Scientist: The target is an Acinetobacter protein with a BapA/Bap/LapF family prefix-like domain, and the binder is a nanobody. Both are numbered sequentially, without an antibody numbering scheme.

Target: MKEIQLINKKTKEKIQLNADTVRIDQSSIVKIKISKSDIVQMSQDGTNLILVLRNGERLVVENFYANNHEGLMSSLVIEEQSGTLYWFDEVTKQYKQISRTDTFFKDRYIITIFLISCRKLGVDSDWYIAHWWSCSDRQW

Starting nanobody: QVQLQESGGGLVQAGGSLRLSCAASGSIGSDPVMTWYRQAPGKQREWVATMNSNGNLYYASSVEGRFTLSRDNAKNTVYLQMNSLKPEDTAVYYCNLASTSGTYWGQGTQVTVSS

Predicted starting complex, target first:
């Protein structure tokens, strides 16, 4: 069993667990207390994230990928025994050290929601990055 | 459903070598991870070595430099080459497969290293 903290990205509510299988109902930060060097395999099975650890244990986060509703995704954060935090960037497949989850995800949540809204309005996200004011003007 | 069959165990003198095989059959699933464990009498099961689905290799410090994982691409078979064997390597060796479809165990094969 691993220590897991679920932080709901919308409500900021926190749930502390010790489990090998966790199910999330809304997009969340999944913070797991392990060494990132112990993770030998990450896999996706449908909407589930599966971690295989060096010691042969298997950790399953059910619905990790299912919370794409409105395009907001769940995030994996690894907490080392030292307290150091690493965010796993799904795009680059690389870990990035972060200082705190509340500050790191605060601005990224707002930007993600804004980009999803721009896509619903038919505005290219790359164009938005270059012309921030245009998507805001369409809100009325 | 996956079946795993280990082979290659036996009795060997210290300093000798053995090669264990783990052949997988059935519906393996995606992203297979093959792991060797060992369990000596009266001890907890110990992780030995892992090959992830990309072919990356991981070894316990007690065996690194002496044991080598390899795979036959055509046969769904992973091998554990065990060199410079010591009496403390005496154990039942288990093969494990973890994939998106689940976790599966072999029956184990006995390795005995005599001094």
């Amino acid at each position: 069993m691993k220590e897991i903290q679920l932080i709901n990205k919308k409500t900021k509510e926190k749930i502390q667990l010790n489990a090998d299988t966790v199910r999330i109902d809304q997009s969340s930060i999944v913070k797991i207390k392990i060494s990132k060097s112990d993770i030998v395999q990450m896999s996706q099975d449908g909407t589930n994230l599966i971690l295989v650890l060096r010691n042969g244990e298997r950790l399953v986060v059910e619905n990790f990928y299912a919370n794409n509703h409105e395009g907001l995704m769940s995030s994996l954060v690894i907490e080392e025994q030292s307290g150091t935090l690493y965010w796993f960037d799904e795009v680059t497949k690389q870990y990035k050290q972060i200082s705190r989850t509340d500050t790191f995800f605060k601005d990224r949540y707002i930007i993600t929601i804004f980009l999803i809204s721009c896509r619903k309005l038919g505005v290219d996200s790359d164009w938005y990055i270059a012309h921030w004011w245009s998507c805001s003007d369409r809100q009325w | 459903q996956v079946q795993l069959q280990e082979s290659g165990g036996g009795l060997v003198q210290a300093g000798g070598s053995l090669r264990l095989s783990c052949a997988a059959s059935g519906s393996i699933g995606s992203d297979p991870v093959m792991t060797w464990y060992r369990q000596a009498p009266g001890k907890q099961r110990e992780w030995v070595a892992t090959m992830n689905s990309n072919g990356n290799l991981y070894y316990a410090s007690s065996v690194e430099g002496r044991f080598t994982l390899s795979r036959d691409n055509a046969k769904n078979t992973v091998y554990l080459q065990m060199n410079s064997l010591k009496p403390e390597d005496t154990a039942v060796y288990y093969c494990n497969l973890a994939s998106t479809s689940g976790t599966y165990w072999g029956q184990g094969t006995q390795v005995t290293v005599s001094s």

Where is the site?

Colleague: On target strands running through V40 to D45, I50, V52, G56 and R58, plus a loop bearing R54 and N55. Every structure and outcome here is computed, with no measurement behind it.

Scientist: Each mutant builds on the baseline, the best design so far. Is the nanobody with T35S, Y58W and T103S predicted to bind more tightly or more loosely?

Colleague: More tightly, so it becomes the baseline. In CDR2, tyrosine 58 lies against target V40 and R54, while tryptophan keeps only V40. Framework-adjacent CDR1 position 35 makes no lasting contact either way, and CDR3's S103 brushes target G56 as well as R58. The larger ring may cover the valine better, but no single change can take the credit.

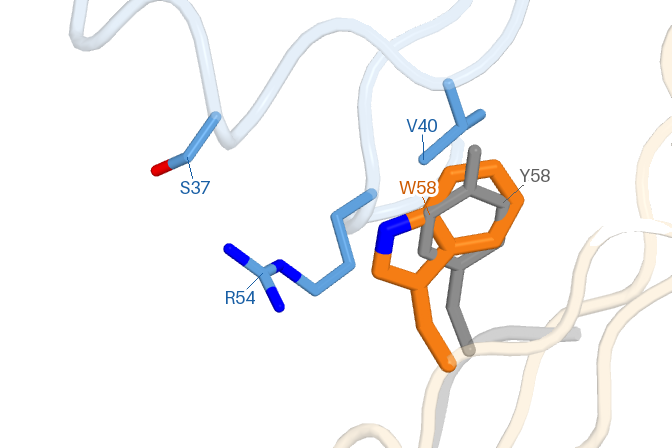
Y58W beside target S37, V40 and R54, with the old side chain gray, the new one orange and target residues blue. Here and below, any dashes link polar atoms that lie close in one sampled model; the discussion ignores those that don't recur across predictions.

Scientist: Should N52T with S103N bind more or less avidly?

Colleague: Far less avidly, the prediction says. Binder N52, in CDR2, hydrogen-bonds to the backbone of target V40, and S103 only grazes the target. The mutant has no reliable docked position. Threonine may be too short for that bond, though either change could be responsible.

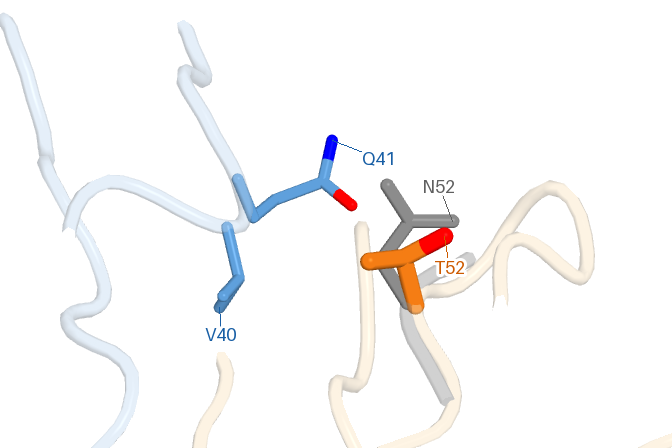
N52T laid onto the earlier design's pose, near target V40 and Q41.

Scientist: What is the expected outcome of G102E?

Colleague: Binding is likely much impaired. Binder G102, in CDR3, just skims target R58. Glutamate might seem a natural partner for arginine, yet no convincing complex forms. Perhaps the loop needs glycine's small size or flexibility.

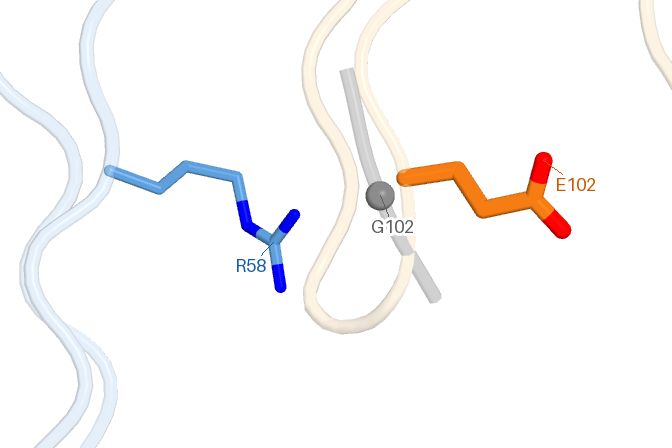
G102E near target R58.

Scientist: Should S99D with G102S bind worse than the baseline?

Colleague: Yes, far worse in the prediction, with no settled placement. Binder S99, also in CDR3, bonds to target R58 through its own backbone, so a negative side chain need not help. Losing G102 could also account for the drop.

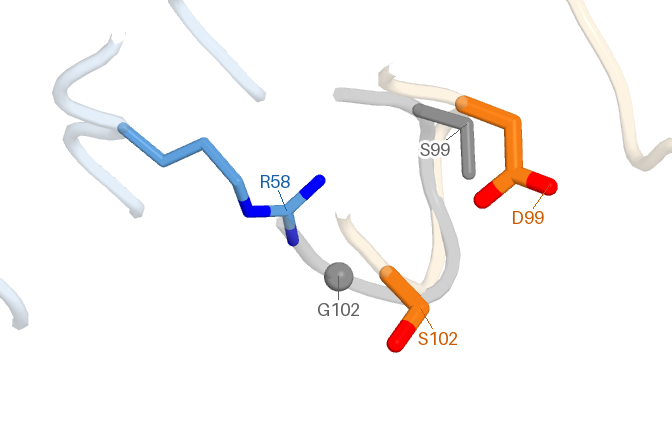
S99D and G102S near target R58.

Scientist: Should A98W be avoided?

Colleague: Yes, predicted binding drops sharply. Binder A98, in CDR3, rests against target V52 and R58, and with tryptophan the docking becomes uncertain. A space that suits a methyl group probably cannot hold two fused rings.

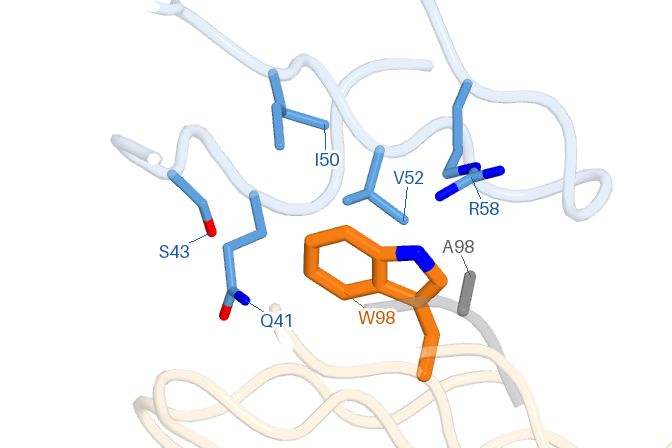
A98W among target Q41, S43, I50, V52 and R58.

Scientist: Does S30R show enhanced predicted affinity?

Colleague: Yes, and it becomes the baseline. Serine at this CDR1 position has no stable contact. Arginine reaches target D45 to form a salt bridge and hydrogen-bonds to the backbone of target Q44, while binder V33 gains contact with target V40. Length and positive charge seem to extend the interface.

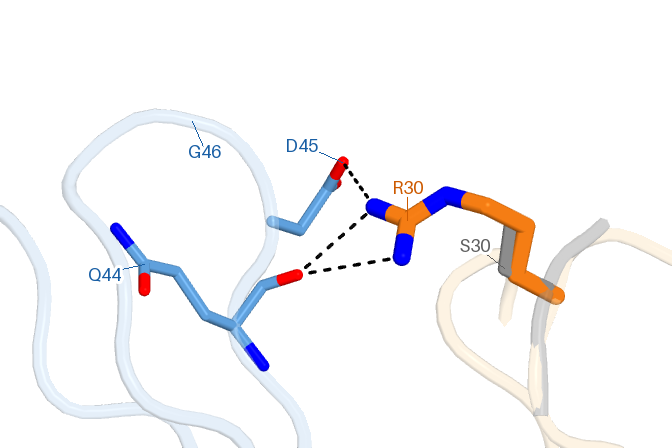
S30R beside target Q44, D45 and G46.

Scientist: Is S35T with L57K a tighter or looser binder in the model?

Colleague: Much tighter, and both changes are carried forward. Unlike serine, the restored T35 sits against target G56. Binder W47 and T50 gain hydrogen bonds to the backbone of target R54, and W47 also meets target N55, although binder Y37 loses its bond to target G56. CDR2 position 57 makes no lasting contact as leucine or lysine. Threonine's methyl may help seat the target loop, but lysine could contribute indirectly.

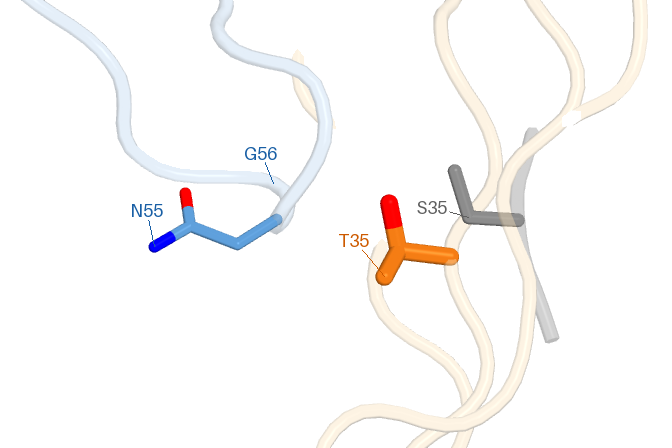
S35T beside target N55 and G56.

Scientist: Would W58F with S99Y bind more or less avidly?

Colleague: Much less avidly, as modelled. In this baseline, binder W58 covers target V40 and R54, whereas phenylalanine reaches only V40. Binder Y99 merely brushes target R58, without serine's backbone bond. In CDR1, R30 loses its bond to target Q44, and D31 trades its packing on target Q41 and S43 for a backbone bond to Q41. The disturbance is widespread, and either change may cause it.

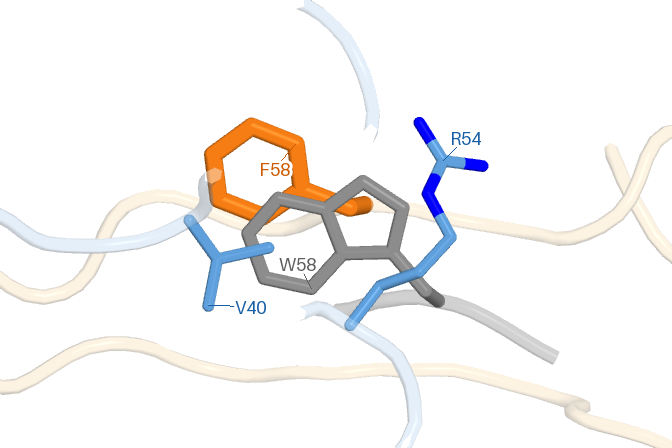
W58F beside target V40 and R54.

Scientist: What do you expect from T100V?

Colleague: Likely comparable binding, so the baseline stays. At this CDR3 position, both residues nestle against target D45 and I50 and bond to target R58 through their backbone. They have similar shapes, which suggests the hydroxyl is dispensable.

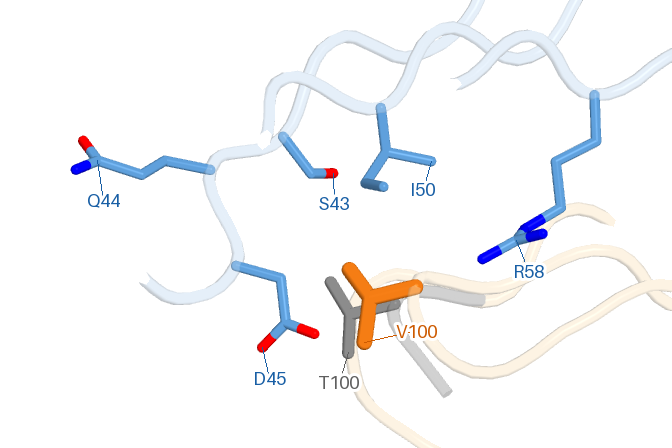
T100V among target S43, Q44, D45, I50 and R58.

Scientist: Is R30S with D31N expected to bind worse?

Colleague: Yes, predicted binding is weaker. Binder N31 keeps aspartate's packing on target Q41 and S43 and its hydrogen bond to S43. S30, however, gives up the links to target Q44 and D45. Since arginine helps on its own, its removal is the likelier cause.

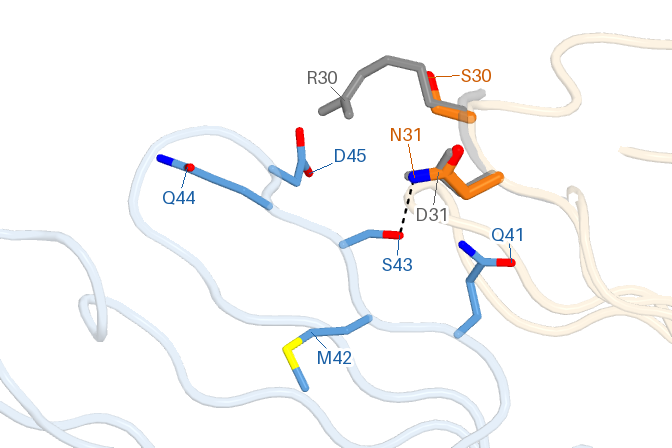
R30S and D31N along target Q41 to D45.

Scientist: Should we avoid W58M with G102L?

Colleague: Yes, computed binding falls steeply. Binder M58 keeps target V40 but loses R54, while L102 skims target R58 as glycine does. Binder Y37, T50 and S103 pick up contacts, but T35 leaves target G56, D31 stops packing on target Q41, and W47 loses its bond to target R54. The interface appears to shift unfavorably, and the two changes cannot be separated.

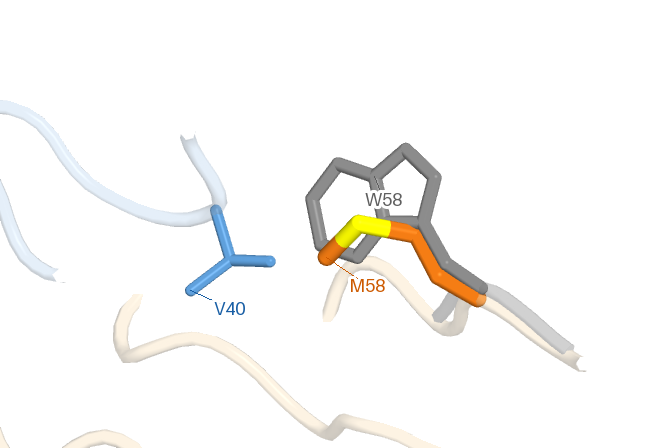
W58M near target V40, with the old binder laid onto the new pose.

Scientist: Does D31I with V33A enhance predicted affinity?

Colleague: No, it is greatly diminished, with no dependable binding arrangement. Binder D31 hydrogen-bonds to target S43, and V33, also in CDR1, lies against target Q41 and V52. Isoleucine cannot make that side-chain bond and alanine fills less space, so both could hurt.

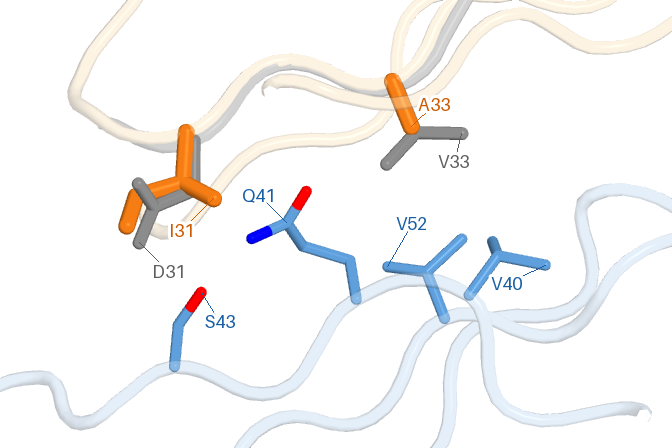
D31I and V33A laid onto the earlier design's pose, near target V40, Q41, S43 and V52.

Scientist: Is S103L predicted to be tighter or looser?

Colleague: Far looser. Binder S103 only grazes target R58, yet leucine leaves the docking unresolved. So slight a contact does not explain the loss, though the loop may need a small polar residue here.

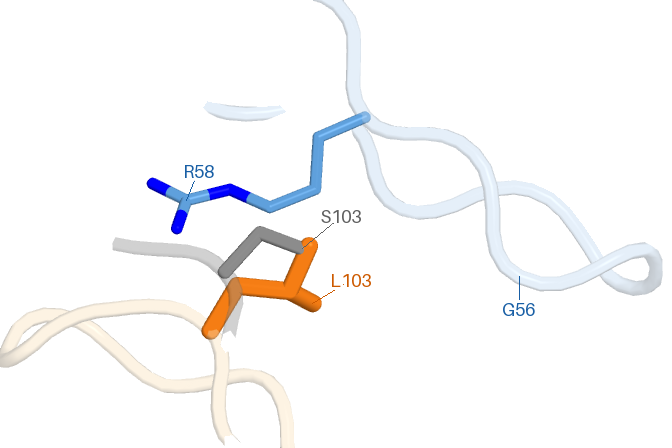
S103L near target G56 and R58.

Scientist: Should D31R with V33M bind more or less avidly?

Colleague: Far less avidly, by prediction, and no trustworthy pose emerges. The originals fit against target Q41, S43 and V52. Both replacements are longer and may crowd those strands, and arginine also reverses the charge.

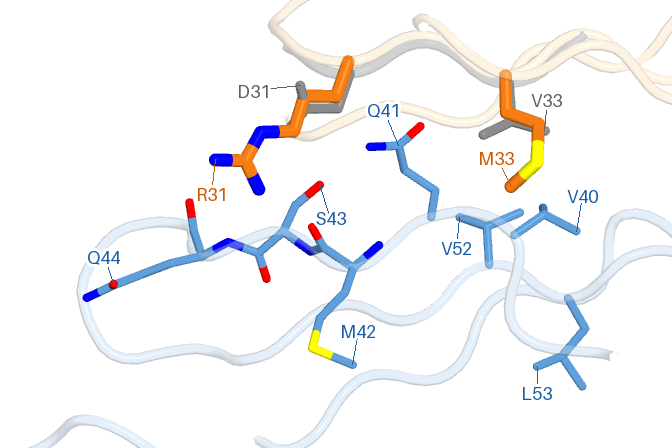
D31R and V33M laid onto the earlier design's pose, near target V40 to Q44, V52 and L53.

Scientist: What is the expected result of T100G?

Colleague: Binding is likely severely impaired. Glycine keeps the backbone bond to target R58 but loses the packing on target D45 and I50, and binder R30 loses its salt bridge to D45. Since valine is tolerated, side-chain bulk seems to matter here, perhaps also by steadying that salt bridge.

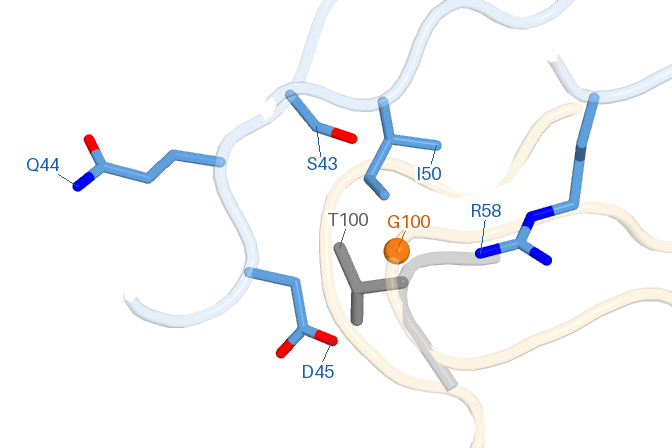
T100G among target S43, Q44, D45, I50 and R58.

Scientist: Should G102D bind worse than the baseline?

Colleague: Yes, it is predicted to be worse, though it still docks. Aspartate only skims target R58, like glycine, with no salt bridge, and binder N52 stops packing on target V40. The contacts explain little, but every mutant replacing this glycine fares worse, hinting at a role in loop shape.

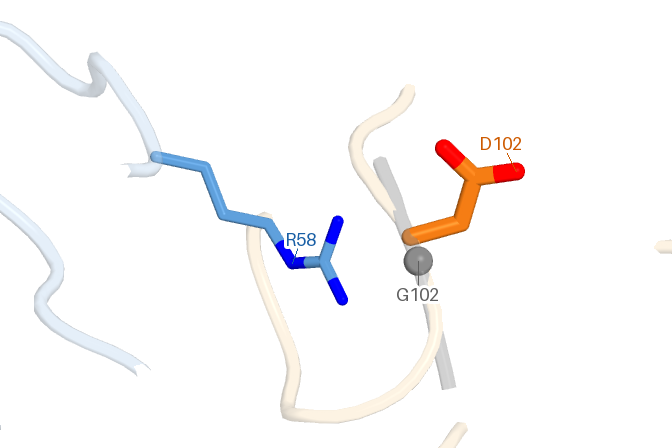
G102D near target R58.

Scientist: Which design is best overall?

Colleague: The one with S30R, L57K, Y58W and T103S, and position 35 back at threonine. It is predicted to bind far better than the start, with a confidently modelled interface.

Final nanobody: QVQLQESGGGLVQAGGSLRLSCAASGSIGRDPVMTWYRQAPGKQREWVATMNSNGNKWYASSVEGRFTLSRDNAKNTVYLQMNSLKPEDTAVYYCNLASTSGSYWGQGTQVTVSS

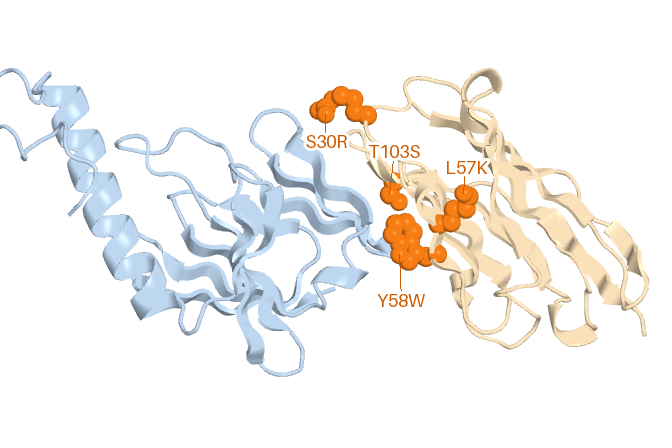
The whole final complex, with the target pale blue, the binder pale orange and side chains that differ from the start as orange spheres.

Scientist: What does this target want from a binder?

Colleague: The predictions favor arginine at binder position 30 to reach target D45, a compact hydrogen-bonding residue at 31 for target S43, and threonine or valine at 100 against target D45 and I50. Binder V33 and a small A98 cover target V52, while N52 and W58 meet target V40 and S53 bonds to target Q41. Binder T35, Y37, W47 and T50 hold target R54 to G56, with several hydrogen bonds to its backbone. Support for individual residues is weaker where they change only in combination or stay untested.

The predictions argue against bulk at binder 98 or 103, removing the side chain at 100, and replacing G102. Target R58 is best met by the backbone of binder 99 and 100, since none of the acidic side chains tried nearby improves predicted binding.